Engineer: The target is a RelE/StbE family mRNA interferase toxin from Candidatus Nomurabacteria: MKIIPGKKFEKKVAKLPLVVQKALSSKLIIFVSNPFAVVLNNHQLHREKKQYRSINITADYRILYEQYDEDTVRLIDIDTHSNLY

The starting nanobody is: QVQLVESGGGSVQAGGSLRLSCAASGQTSSIKVMGWFRQAPGKEREGVAALLLSGGAEYYADSVKGRFTVSLDNAKNTVYLQMNSLKPEDTALYYCAAPNDRPILLALMRDADYWGQGTQVTVSA

Here is the predicted structure of the unmutated complex.
Amino acid sequence: MKIIPGKKFEKKVAKLPLVVQKALSSKLIIFVSNPFAVVLNNHQLHREKKQYRSINITADYRILYEQYDEDTVRLIDIDTHSNLY
Amino acid sequence: QVQLVESGGGSVQAGGSLRLSCAASGQTSSIKVMGWFRQAPGKEREGVAALLLSGGAEYYADSVKGRFTVSLDNAKNTVYLQMNSLKPEDTALYYCAAPNDRPILLALMRDADYWGQGTQVTVSA
């Protein structure tokens, strides 16, 4: 799997608390081996965001991502659930 | 302690190729990600590519996707950056970096614990 973090995503991650950054790392390891692992709660978004999928990083934090092709994922955004939806 | 040594830099014409190497030595068992950064004069250091050493997930900046490839030689503890279709804007000092206990993404690696000395890549028009 190839992962392309967007510039927006990178900037937001850099400002997150270290504990959230560690959780992000752990969940990304799970994601690359099993994108639909139950712990990730991977699901498609609705309406104008239907091209994006969401995975859980912590109780509050989510990643939005886009499946670019069969092997490649673009990481679009990271934030709390309330800020993303 | 971990030491990172880059090699393979040089001068090429636009459209050319180079392969950079990053050899790791010392207490390497704690390293889970190795990445490549670059810094052009007067610009901020930016992430280029990274490799998760277990599982082989590859991370690329948009600007190099499809042109650059990371790979690992486990036997030599060496990560490579194959750079194809080089452009003048790829001219920079290229660094290898490794976080000790930090997350895997390129943005997170800007605060990596281990850095090489850098190798210069110059691409002429």

Where do they meet?

Analyst: Numbering each chain sequentially, the nanobody's CDR2 and adjoining framework lie along the target's first strand, around Ile3. CDR3 covers a helical patch including the target's Phe9, Glu10, Val13 and Leu28. All structures and outcomes here are model predictions, untested by experiment.

Engineer: With the starting design as the template, what does Tyr59Gly in CDR2 do?

Analyst: Tyr59 rests against the target's Ile3. Predicted binding is weaker, and the mutant cannot be placed reliably. Glycine probably sacrifices hydrophobic contact and loosens the backbone.

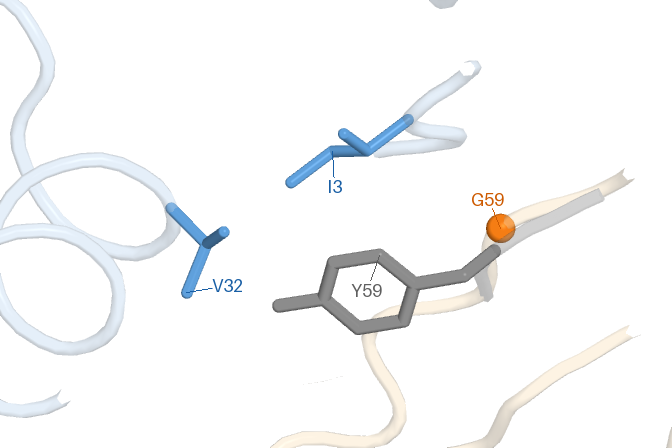
Tyr59Gly overlaid on the template's pose near Ile3 and Val32, with the old side chain gray, the new residue orange and target residues blue. Dashes in these pictures mark polar contacts in a single prediction; the text follows the consensus of the predictions, so the two can differ.

Engineer: And Tyr59Arg, at that same contact with Ile3?

Analyst: Predicted affinity falls sharply, and the pose is uncertain. A charge likely suits this nonpolar spot poorly.

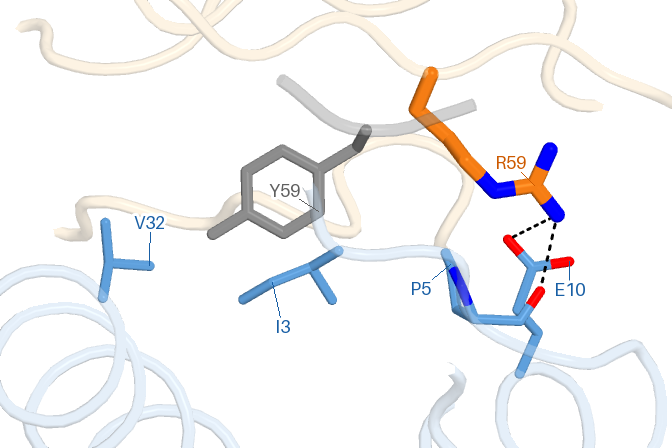
Tyr59Arg with the target's Ile3, Pro5, Glu10 and Val32.

Engineer: What about Asp101Trp in CDR3?

Analyst: Asp101 only grazes the target's Lys22. The mutant is predicted to bind worse, with no dependable pose. So faint a contact hardly explains that.

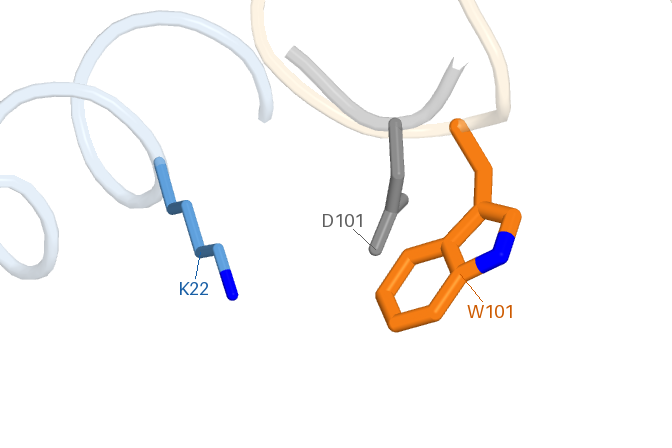
Asp101Trp beside the target's Lys22.

Engineer: How do Tyr59Glu and Pro103Thr fare together?

Analyst: Tyr59 meets the target's Ile3, and Pro103 in CDR3 meets its Gln21 and Ser25. Predicted affinity is lower and the placement unclear. Charge at 59 may again be unwelcome, but either mutation could be responsible.

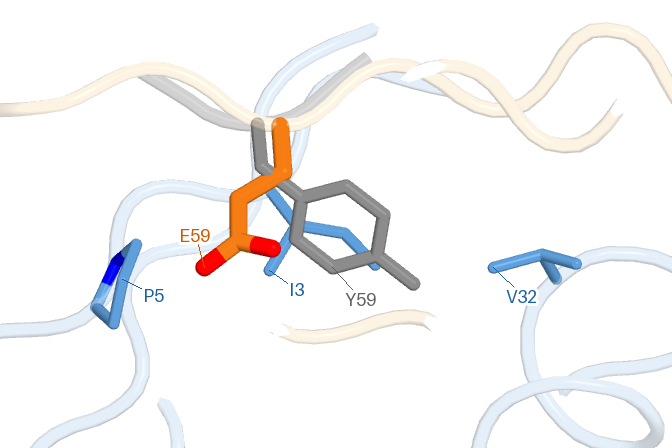
Tyr59Glu with the target's Ile3, Pro5 and Val32.

Engineer: And Glu58Asp with Asp101Ala?

Analyst: Glu58 in CDR2 forms backbone hydrogen bonds with the target's Met1 and Ile3, while Asp101 brushes Lys22. This pair is predicted to bind worse. Without a trustworthy pose, the cause stays open.

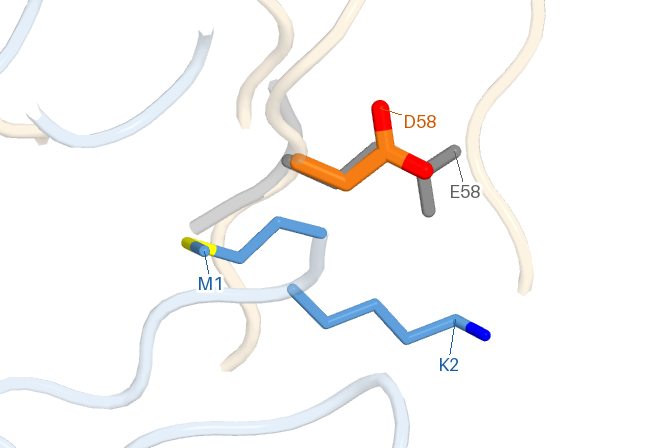
Glu58Asp beside the target's Met1 and Lys2.

Engineer: What happens with Leu106Phe in CDR3?

Analyst: Leu106 scarcely reaches the target's Glu10. Predicted binding is much stronger, and this becomes the template. Phe106 lies against Pro5 and Glu10, and the backbones of both Phe106 and Ala107 now hydrogen-bond to Glu10. The binder's Leu105 also gains Pro5, and its Tyr60 gains Ile4. The broad ring probably fills space leucine leaves empty, seating the loop.

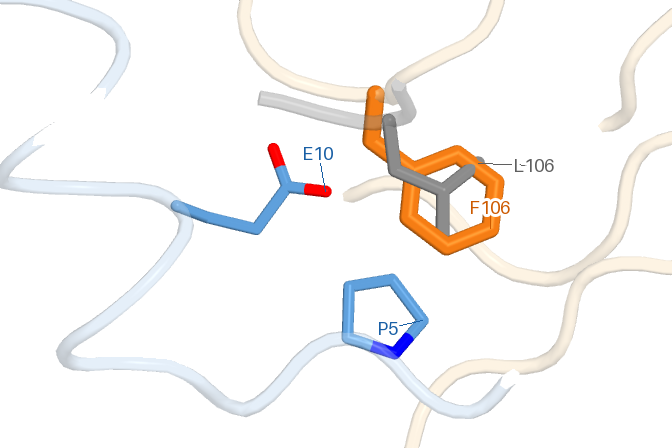
Leu106Phe with the target's Pro5 and Glu10.

Engineer: What about Ala107Pro next door?

Analyst: Ala107 touches the target's Glu10 and Ala14, besides making that backbone bond. Predicted affinity drops steeply. The pose shifts, Pro107 holds no lasting contact, Phe106 loses its hydrogen bond, and Leu105 leaves Pro5 and Phe9. Proline has no backbone NH to donate, which likely undoes the anchoring at Glu10.

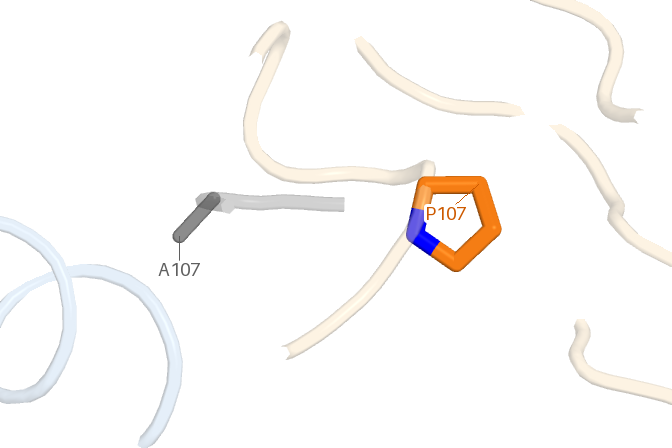
Ala107Pro, with the old binder overlaid on the new pose and no target residue near enough to draw.

Engineer: And Tyr59Val?

Analyst: The template still has Tyr59 against the target's Ile3. The mutant is predicted to bind better and is carried forward. Val59 touches Pro5 instead, while the binder's Leu52 reaches Ile29 and Ala107 reaches Val13. Unlike glycine or the charged residues, valine offers a compact hydrophobic side chain that favors strands, which may let the surfaces settle closer.

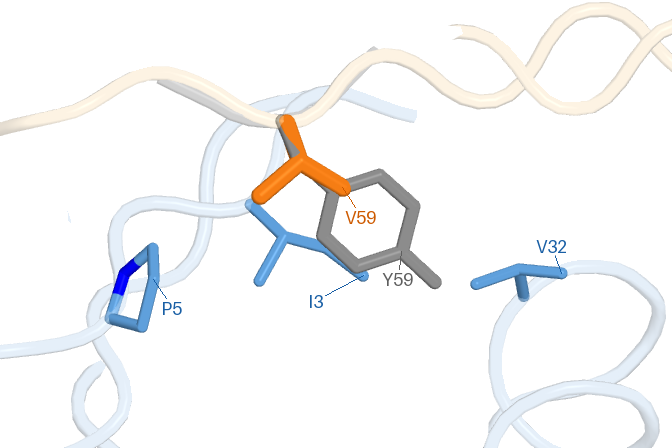
Tyr59Val with the target's Ile3, Pro5 and Val32.

Engineer: What do Pro103Ala and Leu105Ile do together?

Analyst: Pro103 now just skims the target's Ser25, while Leu105 contacts Pro5, Phe9, Val13, Leu24 and Leu28. Predicted affinity rises, so both enter the template. Ala103 still skims Ser25, and Ile105 keeps only Phe9 and Leu28. The contacts don't explain the gain, and neither mutation can be credited alone.

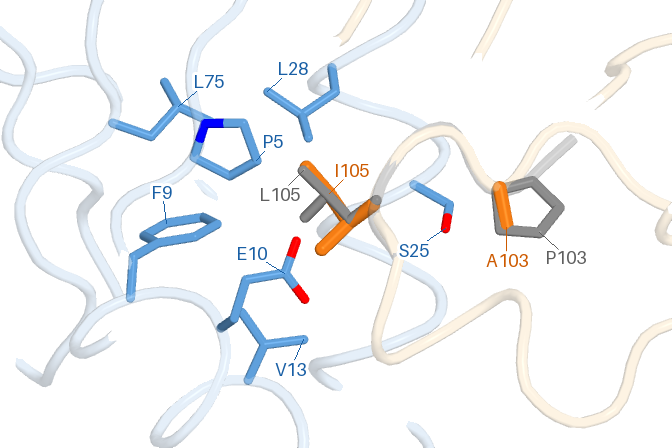
Leu105Ile and Pro103Ala near the target's Phe9, Val13, Ser25 and Leu28.

Engineer: How about Gly56Tyr with Phe106Ile?

Analyst: Gly56 in CDR2 hardly meets the target's Met1; Phe106 holds Pro5 and Glu10. Predicted binding is far weaker. Tyr56 gains a backbone bond with Met1 and touches Val32 and Ser33, but Ile106 only brushes Glu10, and the binder's Leu52, Glu58 and Ile104 each lose a contact. Losing the ring plausibly outweighs the additions, though tyrosine may also do harm.

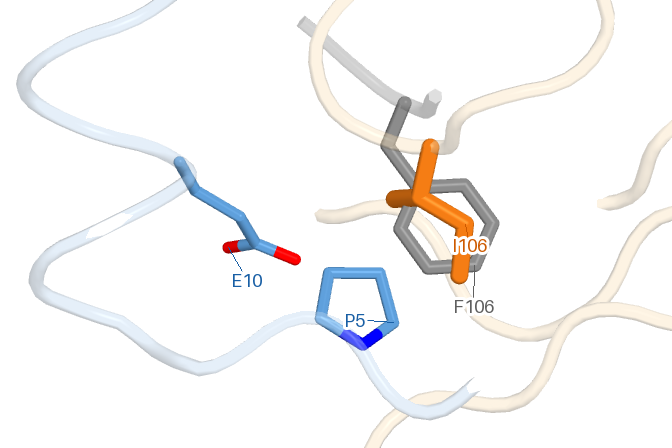
Phe106Ile with the target's Pro5 and Glu10.

Engineer: And Ala107Trp?

Analyst: Ala107 bonds to the target's Glu10 and nestles against Val13 and Ala14. The mutant is predicted to bind much worse. Trp107 gives up those contacts for Pro5, and the binder's Ile105 trades Phe9 for Leu24 and Ser25. Tryptophan seems too large to fit against the helix, forcing CDR3 to rearrange.

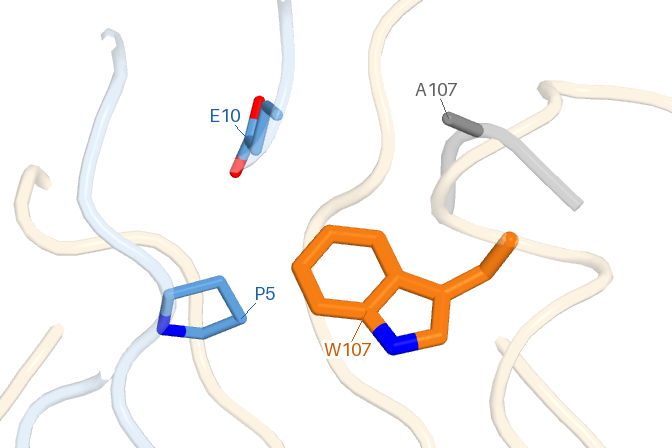
Ala107Trp near the target's Pro5 and Glu10, with the old binder overlaid on the new pose.

Engineer: What of Glu58Arg with Ala103Asp?

Analyst: Glu58 pairs with the target's backbone and leans on Lys2; Ala103 grazes Ser25. Predicted affinity is far lower. Arg58 keeps the backbone bonds but loses Lys2, perhaps through charge repulsion. Asp103 hydrogen-bonds to Ser25, yet the binder's Ile104, Ile105 and Phe106 lose Leu28, Phe9 and Pro5 respectively. One polar bond apparently cannot replace that packing.

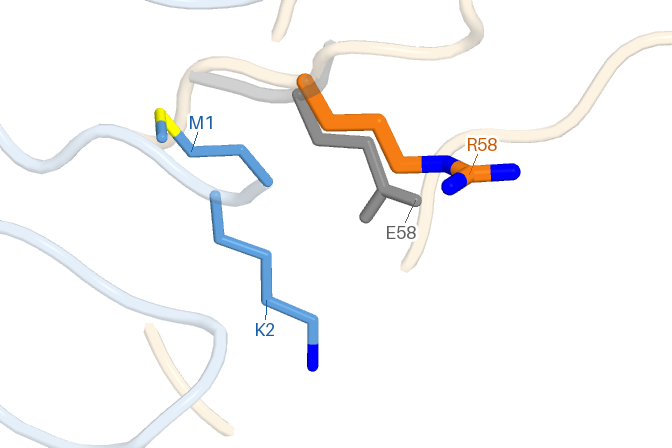
Glu58Arg beside the target's Met1 and Lys2.

Engineer: Suppose Ile105Leu and Phe106Leu restore both starting leucines?

Analyst: Ile105 sits on the target's Phe9 and Leu28, and Phe106 on Pro5 and Glu10. Predicted binding weakens greatly. Leu105 adds Leu24, but Leu106 retains just a glancing contact with Glu10, and the binder's Ala107 loses Ala14. The missing ring is the likelier cause, given what Leu106Phe does alone.

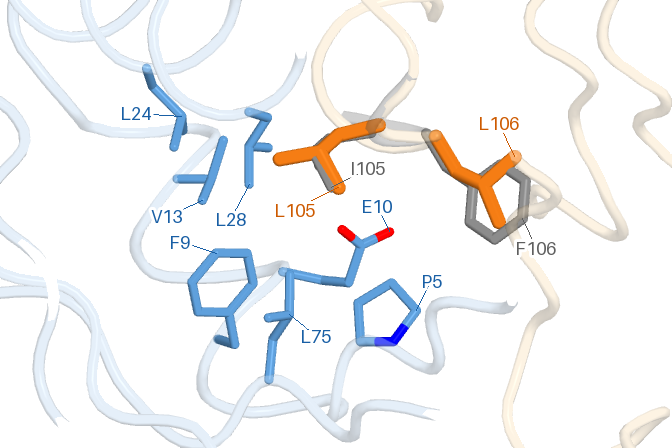
Ile105Leu and Phe106Leu near the target's Pro5, Phe9, Glu10, Leu24 and Leu28.

Engineer: And Leu52Pro with Phe106Met?

Analyst: Leu52 in CDR2 touches the target's Ile29, while Phe106 spans Pro5 and Glu10. Predicted affinity falls. Pro52 finds no stable partner, Met106 hardly reaches Glu10, and the binder's Ala107 loses its bond there, although Gly56 gains one with Met1. Methionine probably cannot mimic a flat ring, but the proline may contribute too.

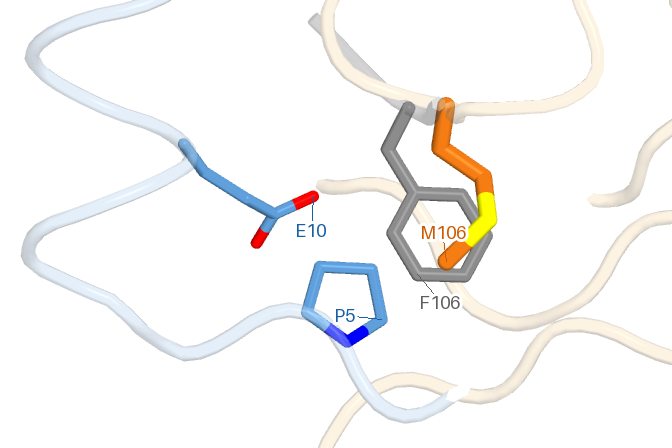
Phe106Met with the target's Pro5 and Glu10.

Engineer: What does Ala107Ser do?

Analyst: Ala107 has its bond to the target's Glu10 and contacts with Val13 and Ala14. Predicted binding is about the same, so the template stands. Ser107 keeps the backbone bond and Ala14, loses Val13, and adds hydrogen bonds to Glu10. It seems small enough to fit, but the new bonds may only repay the cost of shedding water.

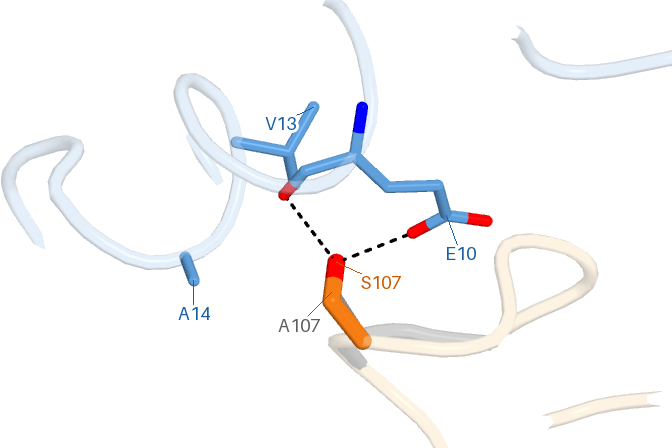
Ala107Ser with the target's Glu10, Val13 and Ala14.

Engineer: And Arg102Phe in CDR3?

Analyst: Arg102 lies along the target's Ile29. Predicted affinity is essentially unchanged, and the template keeps arginine. Phe102 touches Ile29 too, and the binder's Ala107 adds packing against Glu10. Presumably a ring and arginine's hydrocarbon stem serve equally well here.

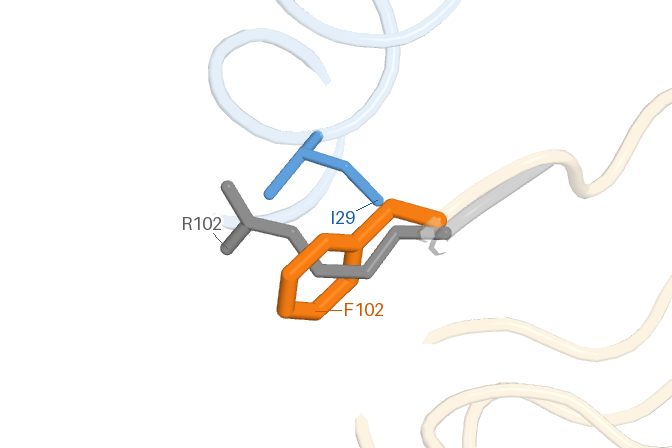
Arg102Phe beside the target's Ile29.

Engineer: How do Glu58Thr and Ile104Ser fare?

Analyst: Glu58 engages the target's Met1, Lys2 and Ile3; Ile104 in CDR3 covers Leu28. The pair is predicted to bind far worse. Thr58 keeps only the Ile3 bond, and Ser104's backbone bonds to Ser25. The pose shifts, with the binder's Phe106 reaching Ile3, Phe9 and Leu28 but losing its Glu10 bond. Reduced strand pairing and lost hydrophobic cover could both matter.

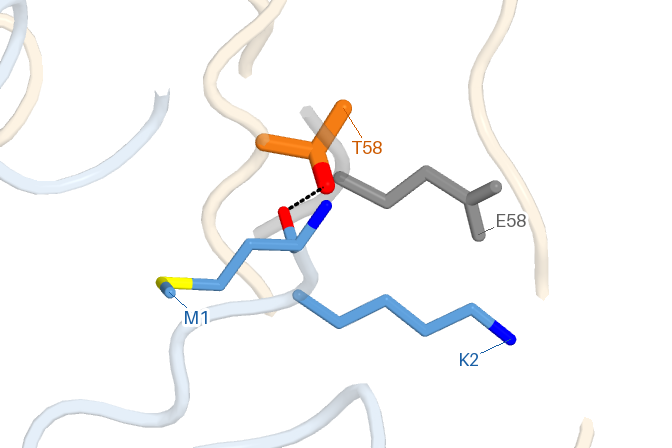
Glu58Thr beside the target's Met1 and Lys2.

Engineer: What about Leu52Trp with Leu108Phe?

Analyst: Leu52 meets the target's Ile29, and Leu108 in CDR3 meets Val13 and Gln21. Predicted affinity is much lower. Trp52 adds Val32 and Phe108 adds Leu24 and Ser25, but the binder's Ile105 loses Leu28 while gaining Val13. The added bulk at either position may displace it.

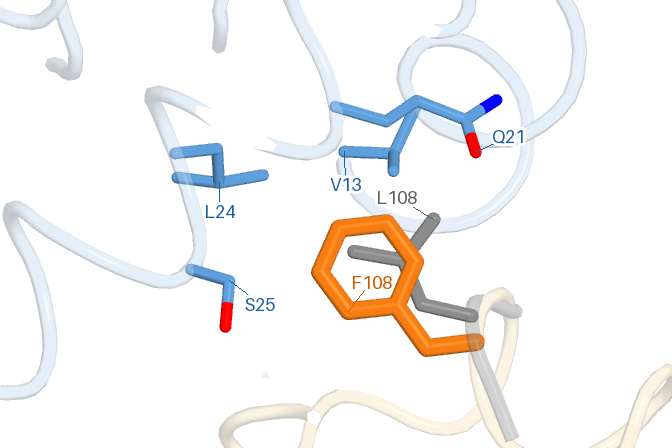
Leu108Phe with the target's Val13, Gln21, Leu24 and Ser25.

Engineer: Which design comes out best overall?

Analyst: The template carrying Tyr59Val, Pro103Ala, Leu105Ile and Leu106Phe. It is predicted to bind far better than the start, with a confidently modelled interface: QVQLVESGGGSVQAGGSLRLSCAASGQTSSIKVMGWFRQAPGKEREGVAALLLSGGAEVYADSVKGRFTVSLDNAKNTVYLQMNSLKPEDTALYYCAAPNDRAIIFALMRDADYWGQGTQVTVSA

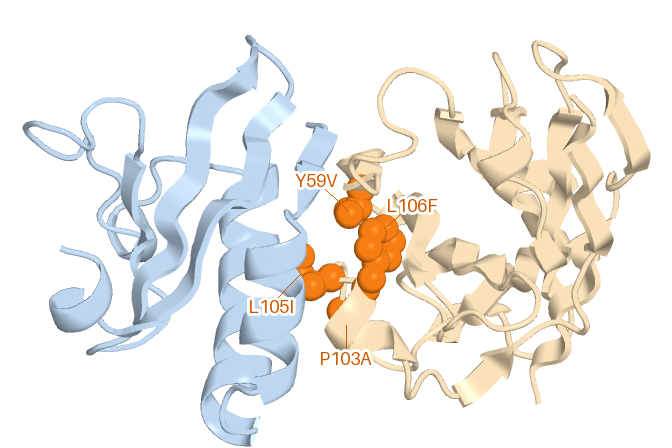
The final complex, with the target pale blue, the binder pale orange and side chains differing from the start as orange spheres.

Engineer: So what does this target want from a binder?

Analyst: The predictions favor backbone pairing with its first strand through the binder's Glu58 and Tyr60, with a compact hydrophobic residue at 59. Framework Asp62 forms a salt bridge with the target's Arg74, and Lys65 rests on Ile4 and Tyr68, though neither is varied here.

In CDR3, they favor phenylalanine at 106 against the target's Pro5 and Glu10, and alanine or serine at 107, leaving both backbones able to bond to Glu10. Aliphatic residues at binder positions 52, 104, 105 and 108 cover the target's Ile29, Leu28, Phe9 and Val13, while 102 accepts arginine or phenylalanine.

They argue against glycine or charge at 59, proline or bulk at 107, and tryptophan at 101. Replacing Glu58, giving up the ring at 106 and enlarging 52 and 108 also look unfavorable, though those mutations come in pairs. Extra contacts alone do not promise higher predicted affinity, especially when existing packing is lost.